# Side-chain replacements in a nanobody against a Propionibacteriaceae NUDIX protein

The nanobody covers a surface of the target, a NUDIX domain-containing protein from Propionibacteriaceae, formed by several strands, an adjoining loop and the C-terminal tail. Structures and binding effects are all computed, with no experimental measurement behind them.

Target: MSRRPLKFRHGARVLLVAGDEVLLVNDSDPGIPGSSWWVLPGGGIDPGERPDQAAVREVGEETGLNLGPGELVGPIATGIAIHGYSDRIRVQEEVIFRAVVERFAPDNAGWTQWERRRMKGMVWHPVESLPQPVWPSRLAELLTVPSGRIVDLGVREESSVPLSEHELREITDRGWVPG

Starting nanobody: QVQLVESGGGLVQAGDSLRLSCAASGRTDGTYFMGWFRQALGKEREFVAVISWGGLVTYYTDSVKGRFTISRDNAKNTVYLQMNSLKPEDTAVYYCARTASNNVIDLSDPKDYGYWGQGTQVTVSS

This is the structural model for those sequences.
Amino acid sequence: MSRRPLKFRHGARVLLVAGDEVLLVNDSDPGIPGSSWWVLPGGGIDPGERPDQAAVREVGEETGLNLGPGELVGPIATGIAIHGYSDRIRVQEEVIFRAVVERFAPDNAGWTQWERRRMKGMVWHPVESLPQPVWPSRLAELLTVPSGRIVDLGVREESSVPLSEHELREITDRGWVPG
Amino acid sequence: QVQLVESGGGLVQAGDSLRLSCAASGRTDGTYFMGWFRQALGKEREFVAVISWGGLVTYYTDSVKGRFTISRDNAKNTVYLQMNSLKPEDTAVYYCARTASNNVIDLSDPKDYGYWGQGTQVTVSS
């Protein structure tokens, strides 16, 4: 079996809150039939973007919601997500913002072709009954992070195809992420 | 439209420490990986170290691990390379570089970097 290539990027995500619900994206790995997990809206930061600019753009593209200036709180969390997918390992340094919004019906008209292959939908979930698996797993904690404070989520694996012990050692022993 | 300027090079003895700085000017906004490369006389340019925008991801070539530390100060648009326990084989011109995009295949590959400084000479005598 060929070794999965490592890929590196920065990302930004948004915890969208309406009342007691959060908006999550149902994502999948096309290389693993039946795979499914739930993530915050967001994605890669484009060239020349600050993380807050990327967060606004991604929410607009993925959900149809146009966040206004000042509606975005944070960042409220940072960390490194290691994603083992069927075709690659992604090491993503990410920041997470929060926005309290009125509940809306998400619109997938802005999805890219790749997103349409992966993403199965967007659903408002009660914070007390989040779907599983959800990434990050500490999502509920982020609801109450005060403005100006940033939670360190550390290094976490969020994989459809878990990293082998060899792959984990390569990333950690070579010093790519803090041990 | 971005300019990268290295400083802090010089002549030192084996075992000494040296700190390089890389100041960015011009179009410095955005989120990029920053790296250090070096080129010894008669050799190809080689990767030394890289740091993510938030500083959480770092990576070093094996020969410098434990001796060199990369850091950055985004408020000053400056990246640093702290070089401890210097060896004669560390002698090279050191270059600062910035990635061309945020979606990087190989942080150690010069082809993933779109902007380069002019270099600063580091010479380590035995």

Numbering is sequential along each chain. Every replacement is in the nanobody, and each mutant is built on and compared with the baseline, the best design so far.

## p.Val104Asp

Predicted affinity rises sharply with this CDR3 replacement. Val104 makes a backbone hydrogen bond with target Phe8, whereas Asp104 packs against target Lys7 and forms salt bridges with Arg88 and Arg90. The Phe8 bond passes to nanobody Ile105, and nanobody Val57 gains contact with Phe8. A carboxylate appears well suited to this basic patch, and the mutant becomes the baseline.

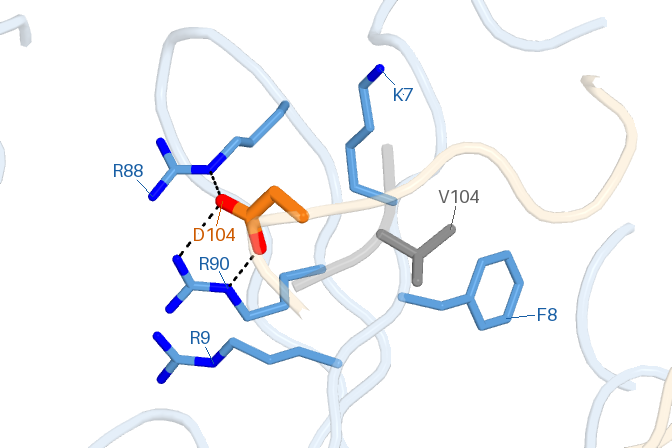
p.Val104Asp near target Lys7, Arg88 and Arg90, with the old side chain gray, the new one orange and target residues blue. The close-ups each come from a single predicted structure, whose polar contacts are dashed; the text counts only contacts that most of the models share.

## p.Thr31Arg, p.Trp53Arg, p.Leu56Phe and p.Thr58Ala

This mutant is predicted to bind far more weakly and has no reliable pose. In the baseline, Thr31 (CDR1) and Trp53 (CDR2) pack against target His10. Further along CDR2, Leu56 rests on target Gly79, Ile80 and Glu93, and Thr58 bonds backbone to backbone with Trp176. Long, charged arginines may fit poorly around His10, but no replacement is isolated.

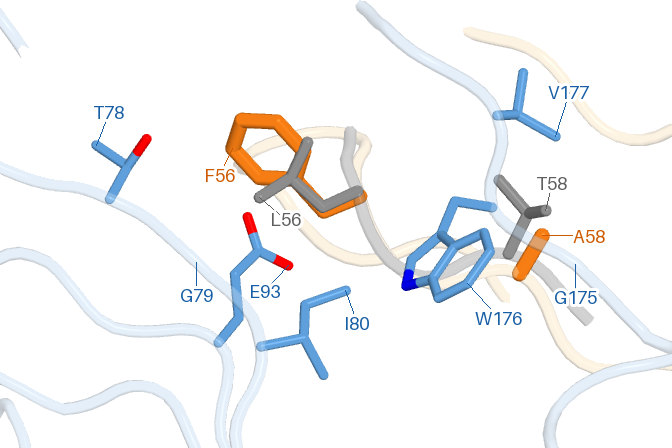
p.Leu56Phe and p.Thr58Ala with target Ile80, Glu93 and Trp176.

## p.Tyr32Phe, p.Ser52Gln, p.Leu56His and p.Ile105Tyr

Predicted affinity falls, and the pose shifts. Lacking a hydroxyl, Phe32 (CDR1) trades a hydrogen bond to target Gly48 for packing on Pro47. Gln52 (CDR2) still bonds to target Glu93 but leaves His10, His56 only grazes Glu93, and Tyr105 keeps the backbone bond to Phe8. Nanobody Phe33 also loses target Arg9 and His10. New hydrogen bonds elsewhere seemingly fail to offset the lost packing.

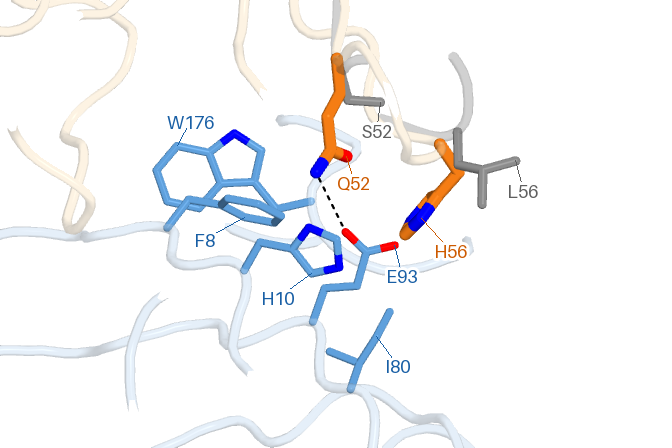
p.Leu56His and p.Ser52Gln with target His10, Ile80 and Glu93.

## p.Ser52Tyr, p.Gly55Lys, p.Tyr59Phe and p.Asn102Val

Predicted affinity drops steeply, and the binding position becomes uncertain. Baseline Asn102 (CDR3) hydrogen-bonds to the backbone of target His10 and Ile45, which a valine side chain cannot do. In CDR2, tyrosine may crowd the place of Ser52 between target His10 and Glu93. Gly55 only brushes Glu93, while Tyr59 bonds to target Arg174. Their separate effects are unresolved.

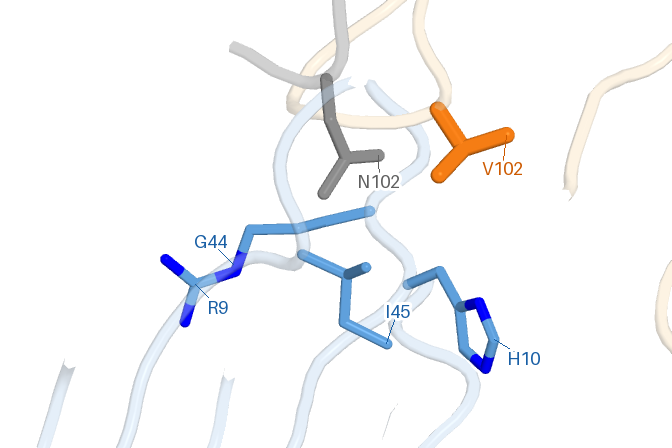
p.Asn102Val with target Arg9, His10 and Ile45.

## p.Leu56Asn, p.Tyr59Glu, p.Ala100Met and p.Ser101Phe

The model predicts much weaker binding for this combination. Asn56 adds a hydrogen bond to target Glu93 but gives up leucine's packing, and Glu59 forms a salt bridge with target Arg174. In CDR3, Met100 and Phe101 skim target Pro47 like their predecessors, while neighbouring Asn102 loses target Arg9 and His10. These losses probably outweigh the new polar contacts.

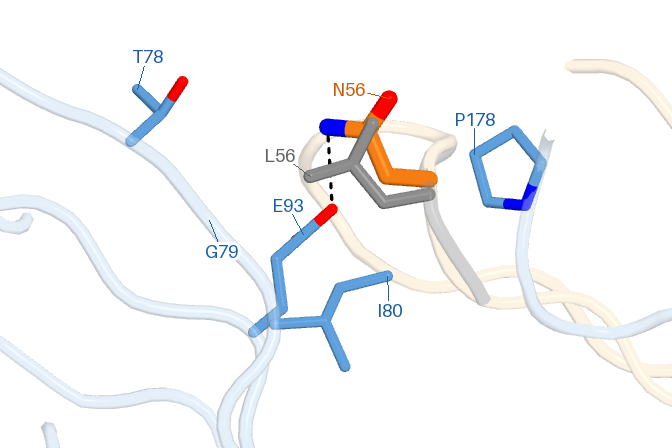
p.Leu56Asn with target Gly79, Ile80 and Glu93.

## p.Tyr59Phe

Predicted affinity is essentially unchanged. The hydrogen bond to target Arg174 disappears, but the ring packs against Arg174 and Trp176, suggesting that the hydroxyl is dispensable. The baseline keeps Tyr59.

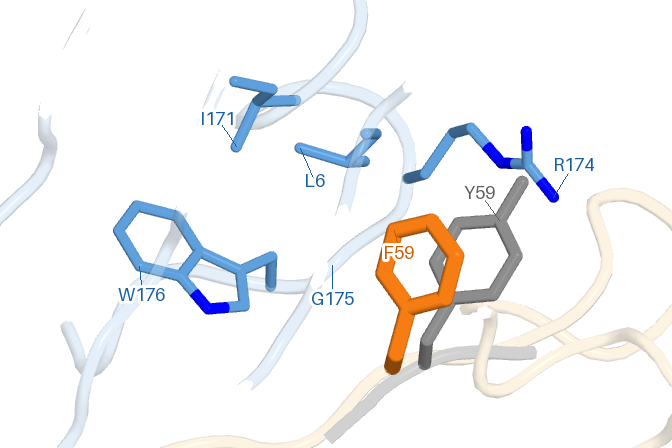
p.Tyr59Phe with target Arg174 and Trp176.

## p.Asp104Gln

With glutamine here, the nanobody is predicted to bind more weakly. Gln104 still packs against target Lys7 but cannot form the salt bridges with Arg88 and Arg90. Both neutral residues, valine and glutamine, trail aspartate, which points to charge as the useful property.

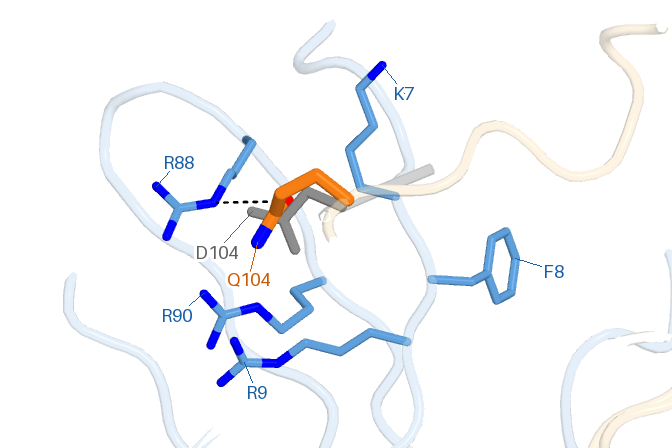
p.Asp104Gln with target Lys7, Arg88 and Arg90.

## p.Phe33Leu, p.Leu56Val and p.Ile105Pro

A large fall in predicted affinity follows, with no dependable pose. Proline lacks an amide hydrogen and could disrupt the backbone pairing of position 105 with target Phe8. The smaller Leu33 may cover target Phe8, Arg9 and His10 less well than phenylalanine, and Val56 may fall short of target Ile80.

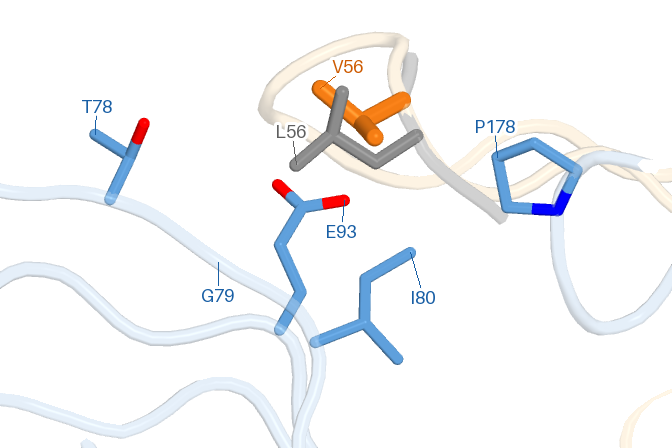
p.Leu56Val with target Gly79, Ile80 and Glu93.

## p.Thr58Gly, p.Ser101Trp, p.Asn102Tyr and p.Leu107Arg

This mutant is also predicted to bind far more weakly, and cannot be placed with confidence. It puts bulky rings into CDR3 where Ser101 skims target Pro47 and Asn102 fits against His10 and Ile45. Arg107 brings charge to a leucine site on target Phe8 and Trp176, and Gly58 may loosen the backbone pairing with Trp176. Any of these could contribute.

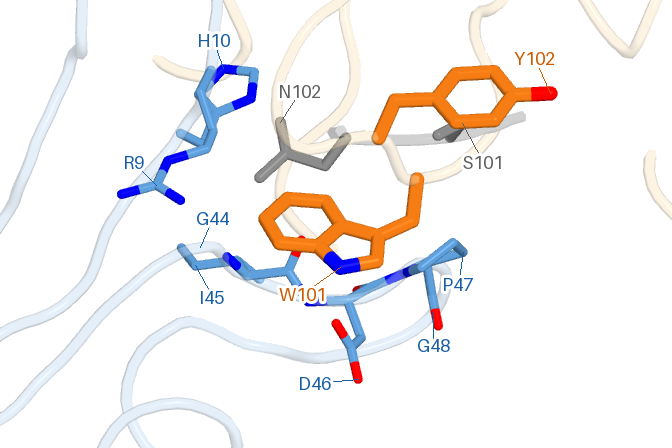
p.Asn102Tyr and p.Ser101Trp overlaid on the baseline pose, with target His10, Ile45 and Pro47.

## p.Thr31Val, p.Trp53Lys, p.Leu56Gly and p.Asp104Val

Predicted affinity falls heavily, and no convincing pose emerges. The replacements remove the Trp53 ring from target His10 and Pro51, the Leu56 side chain from target Ile80, and the charge facing target Arg88 and Arg90. Against these changes, the effect of the similarly sized valine at position 31 cannot be read.

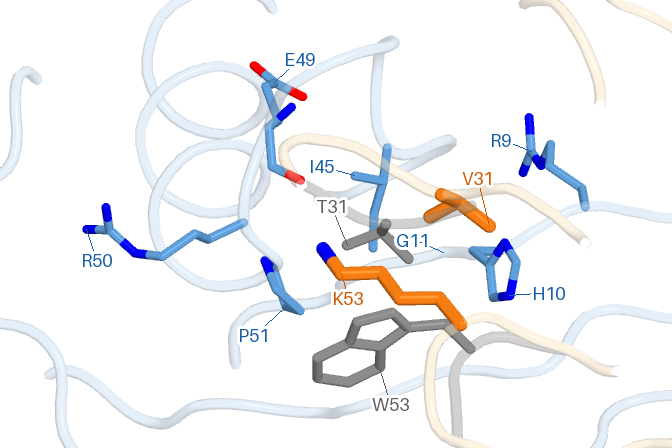
p.Thr31Val and p.Trp53Lys overlaid on the baseline pose, with target His10, Ile45 and Pro51.

## p.Thr31Val, p.Gly54Leu and p.Ile105Met

This mutant is predicted to bind more tightly and becomes the baseline. Val31 loses threonine's side-chain hydrogen bond to target Glu49 but keeps the backbone one, and its packing extends from His10 and Ile45 to Pro51. Leu54 (CDR2) adds packing on target Thr78 and Glu93 while retaining the backbone bond to Glu93. Met105 preserves the pairing with target Phe8. Added nonpolar contact is a plausible cause, though no single replacement can be credited.

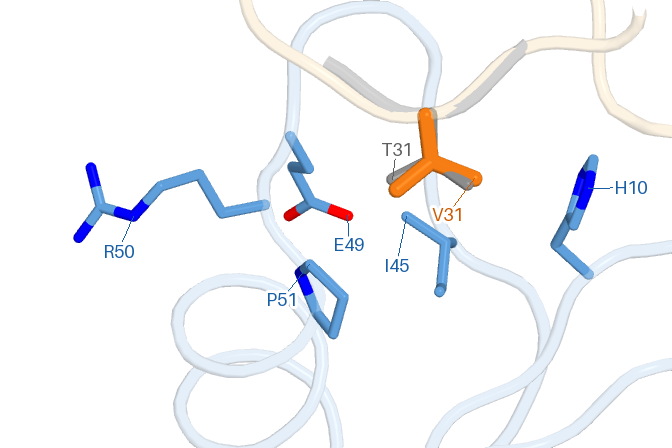
p.Thr31Val with target His10, Ile45, Glu49 and Pro51.

## p.Asp29Val, p.Tyr32Asn, p.Leu56Asp and p.Asn102Phe

Much weaker binding is predicted. Asp56 still touches target Ile80 but places a negative charge beside Glu93, which is likely repulsive. Phe102 lies against target Asp46 and Pro47, without asparagine's hydrogen bonds to His10 and Ile45. CDR1 positions 29 and 32 make only marginal contact before and after.

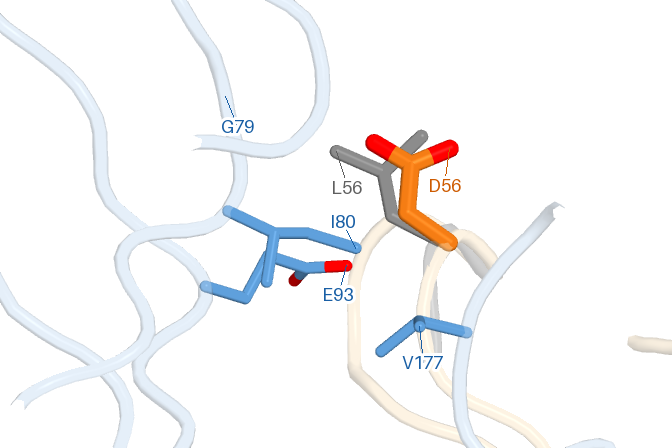
p.Leu56Asp with target Ile80 and Glu93.

## p.Ser52Leu, p.Leu56Tyr and p.Ser101Thr

Predicted affinity falls markedly. Leu52 packs against target His10 and Glu93 but lacks serine's hydrogen bond to Glu93. Tyr56 keeps target Ile80 and Glu93 while losing Gly79, and Thr101 remains peripheral. Other CDR2 residues gain contacts, including backbone bonds to Glu93, so the contacts do not readily explain the size of the fall.

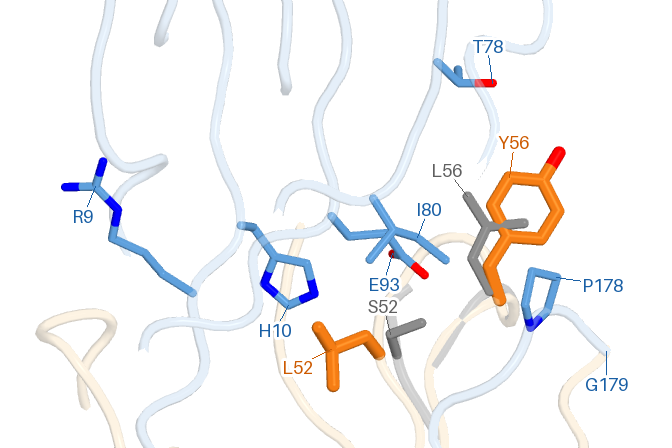
p.Leu56Tyr and p.Ser52Leu with target His10, Ile80 and Glu93.

## p.Asn103Asp

Predicted affinity holds steady, and the baseline stands. Neither residue at this CDR3 position makes lasting contact with the target, so the added charge apparently finds no partner.

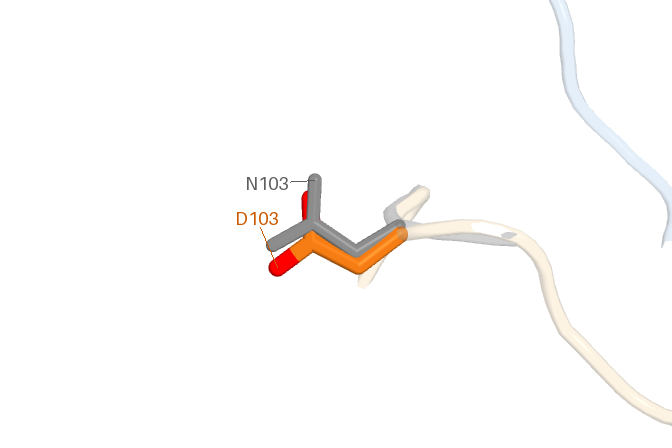
p.Asn103Asp, with no target residue near enough to be drawn.

## p.Tyr59Phe, p.Asn103Asp, p.Ser108Thr and p.Asp112Glu

Predicted affinity rises, and all four replacements are retained. Phe59 exchanges tyrosine's contacts with target Arg174 for packing on Trp176. In CDR3, Thr108 also packs on Trp176, where serine has no stable contact, while positions 103 and 112 stay clear of the target. Nanobody Val57 loses target Ile80, and Asn102 no longer packs on Ile45. Phe59 and Asp103 are each neutral alone, the former on an earlier baseline. Thr108 or joint packing on Trp176 may therefore explain the gain, but neither is isolated.

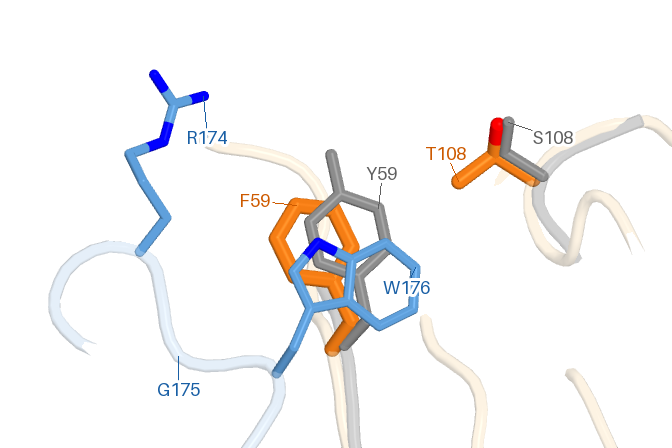
p.Tyr59Phe and p.Ser108Thr with target Arg174 and Trp176.

## The resulting design

The last mutant is the best overall. It has a confidently modelled interface and is predicted to bind far more tightly than the starting nanobody. It carries p.Thr31Val, p.Gly54Leu, p.Tyr59Phe, p.Asn103Asp, p.Asp104 in place of valine (p.Val104Asp), p.Ile105Met, p.Ser108Thr and p.Asp112Glu.

Final nanobody: QVQLVESGGGLVQAGDSLRLSCAASGRTDGVYFMGWFRQALGKEREFVAVISWLGLVTFYTDSVKGRFTISRDNAKNTVYLQMNSLKPEDTAVYYCARTASNDDMDLTDPKEYGYWGQGTQVTVSS

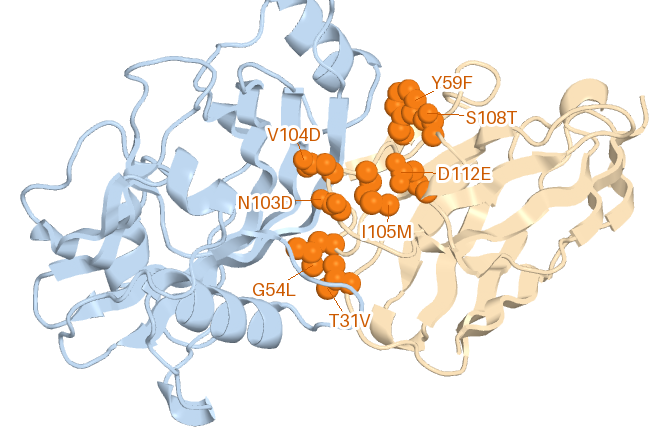
The whole final complex, with the target pale blue, the nanobody pale orange and side chains that differ from the start as orange spheres.

## What the predictions favor

The best-supported preference is a negative charge at nanobody position 104, facing target Arg88 and Arg90. Beside it, position 105 pairs its backbone with target Phe8, which argues against proline.

Around target His10, the predictions favor packing by Val31, Phe33 and Trp53, together with compact hydrogen-bonding side chains: Ser52 toward target Glu93, and Asn102 toward the His10 and Ile45 backbone. Leucines at 54 and 56 suit the target surface from Thr78 to Ile80, and Phe59, Leu107 and Thr108 supply nonpolar contact with target Trp176.

The predictions disfavor removing the charge at 104, enlarging Ser52, placing basic residues at 53, or putting nonpolar or aromatic residues at 102. Every mutant that replaces Leu56 also fares worse, including one that sets an acid beside target Glu93. Apart from position 104, these cautions rest on combined replacements and remain inferences.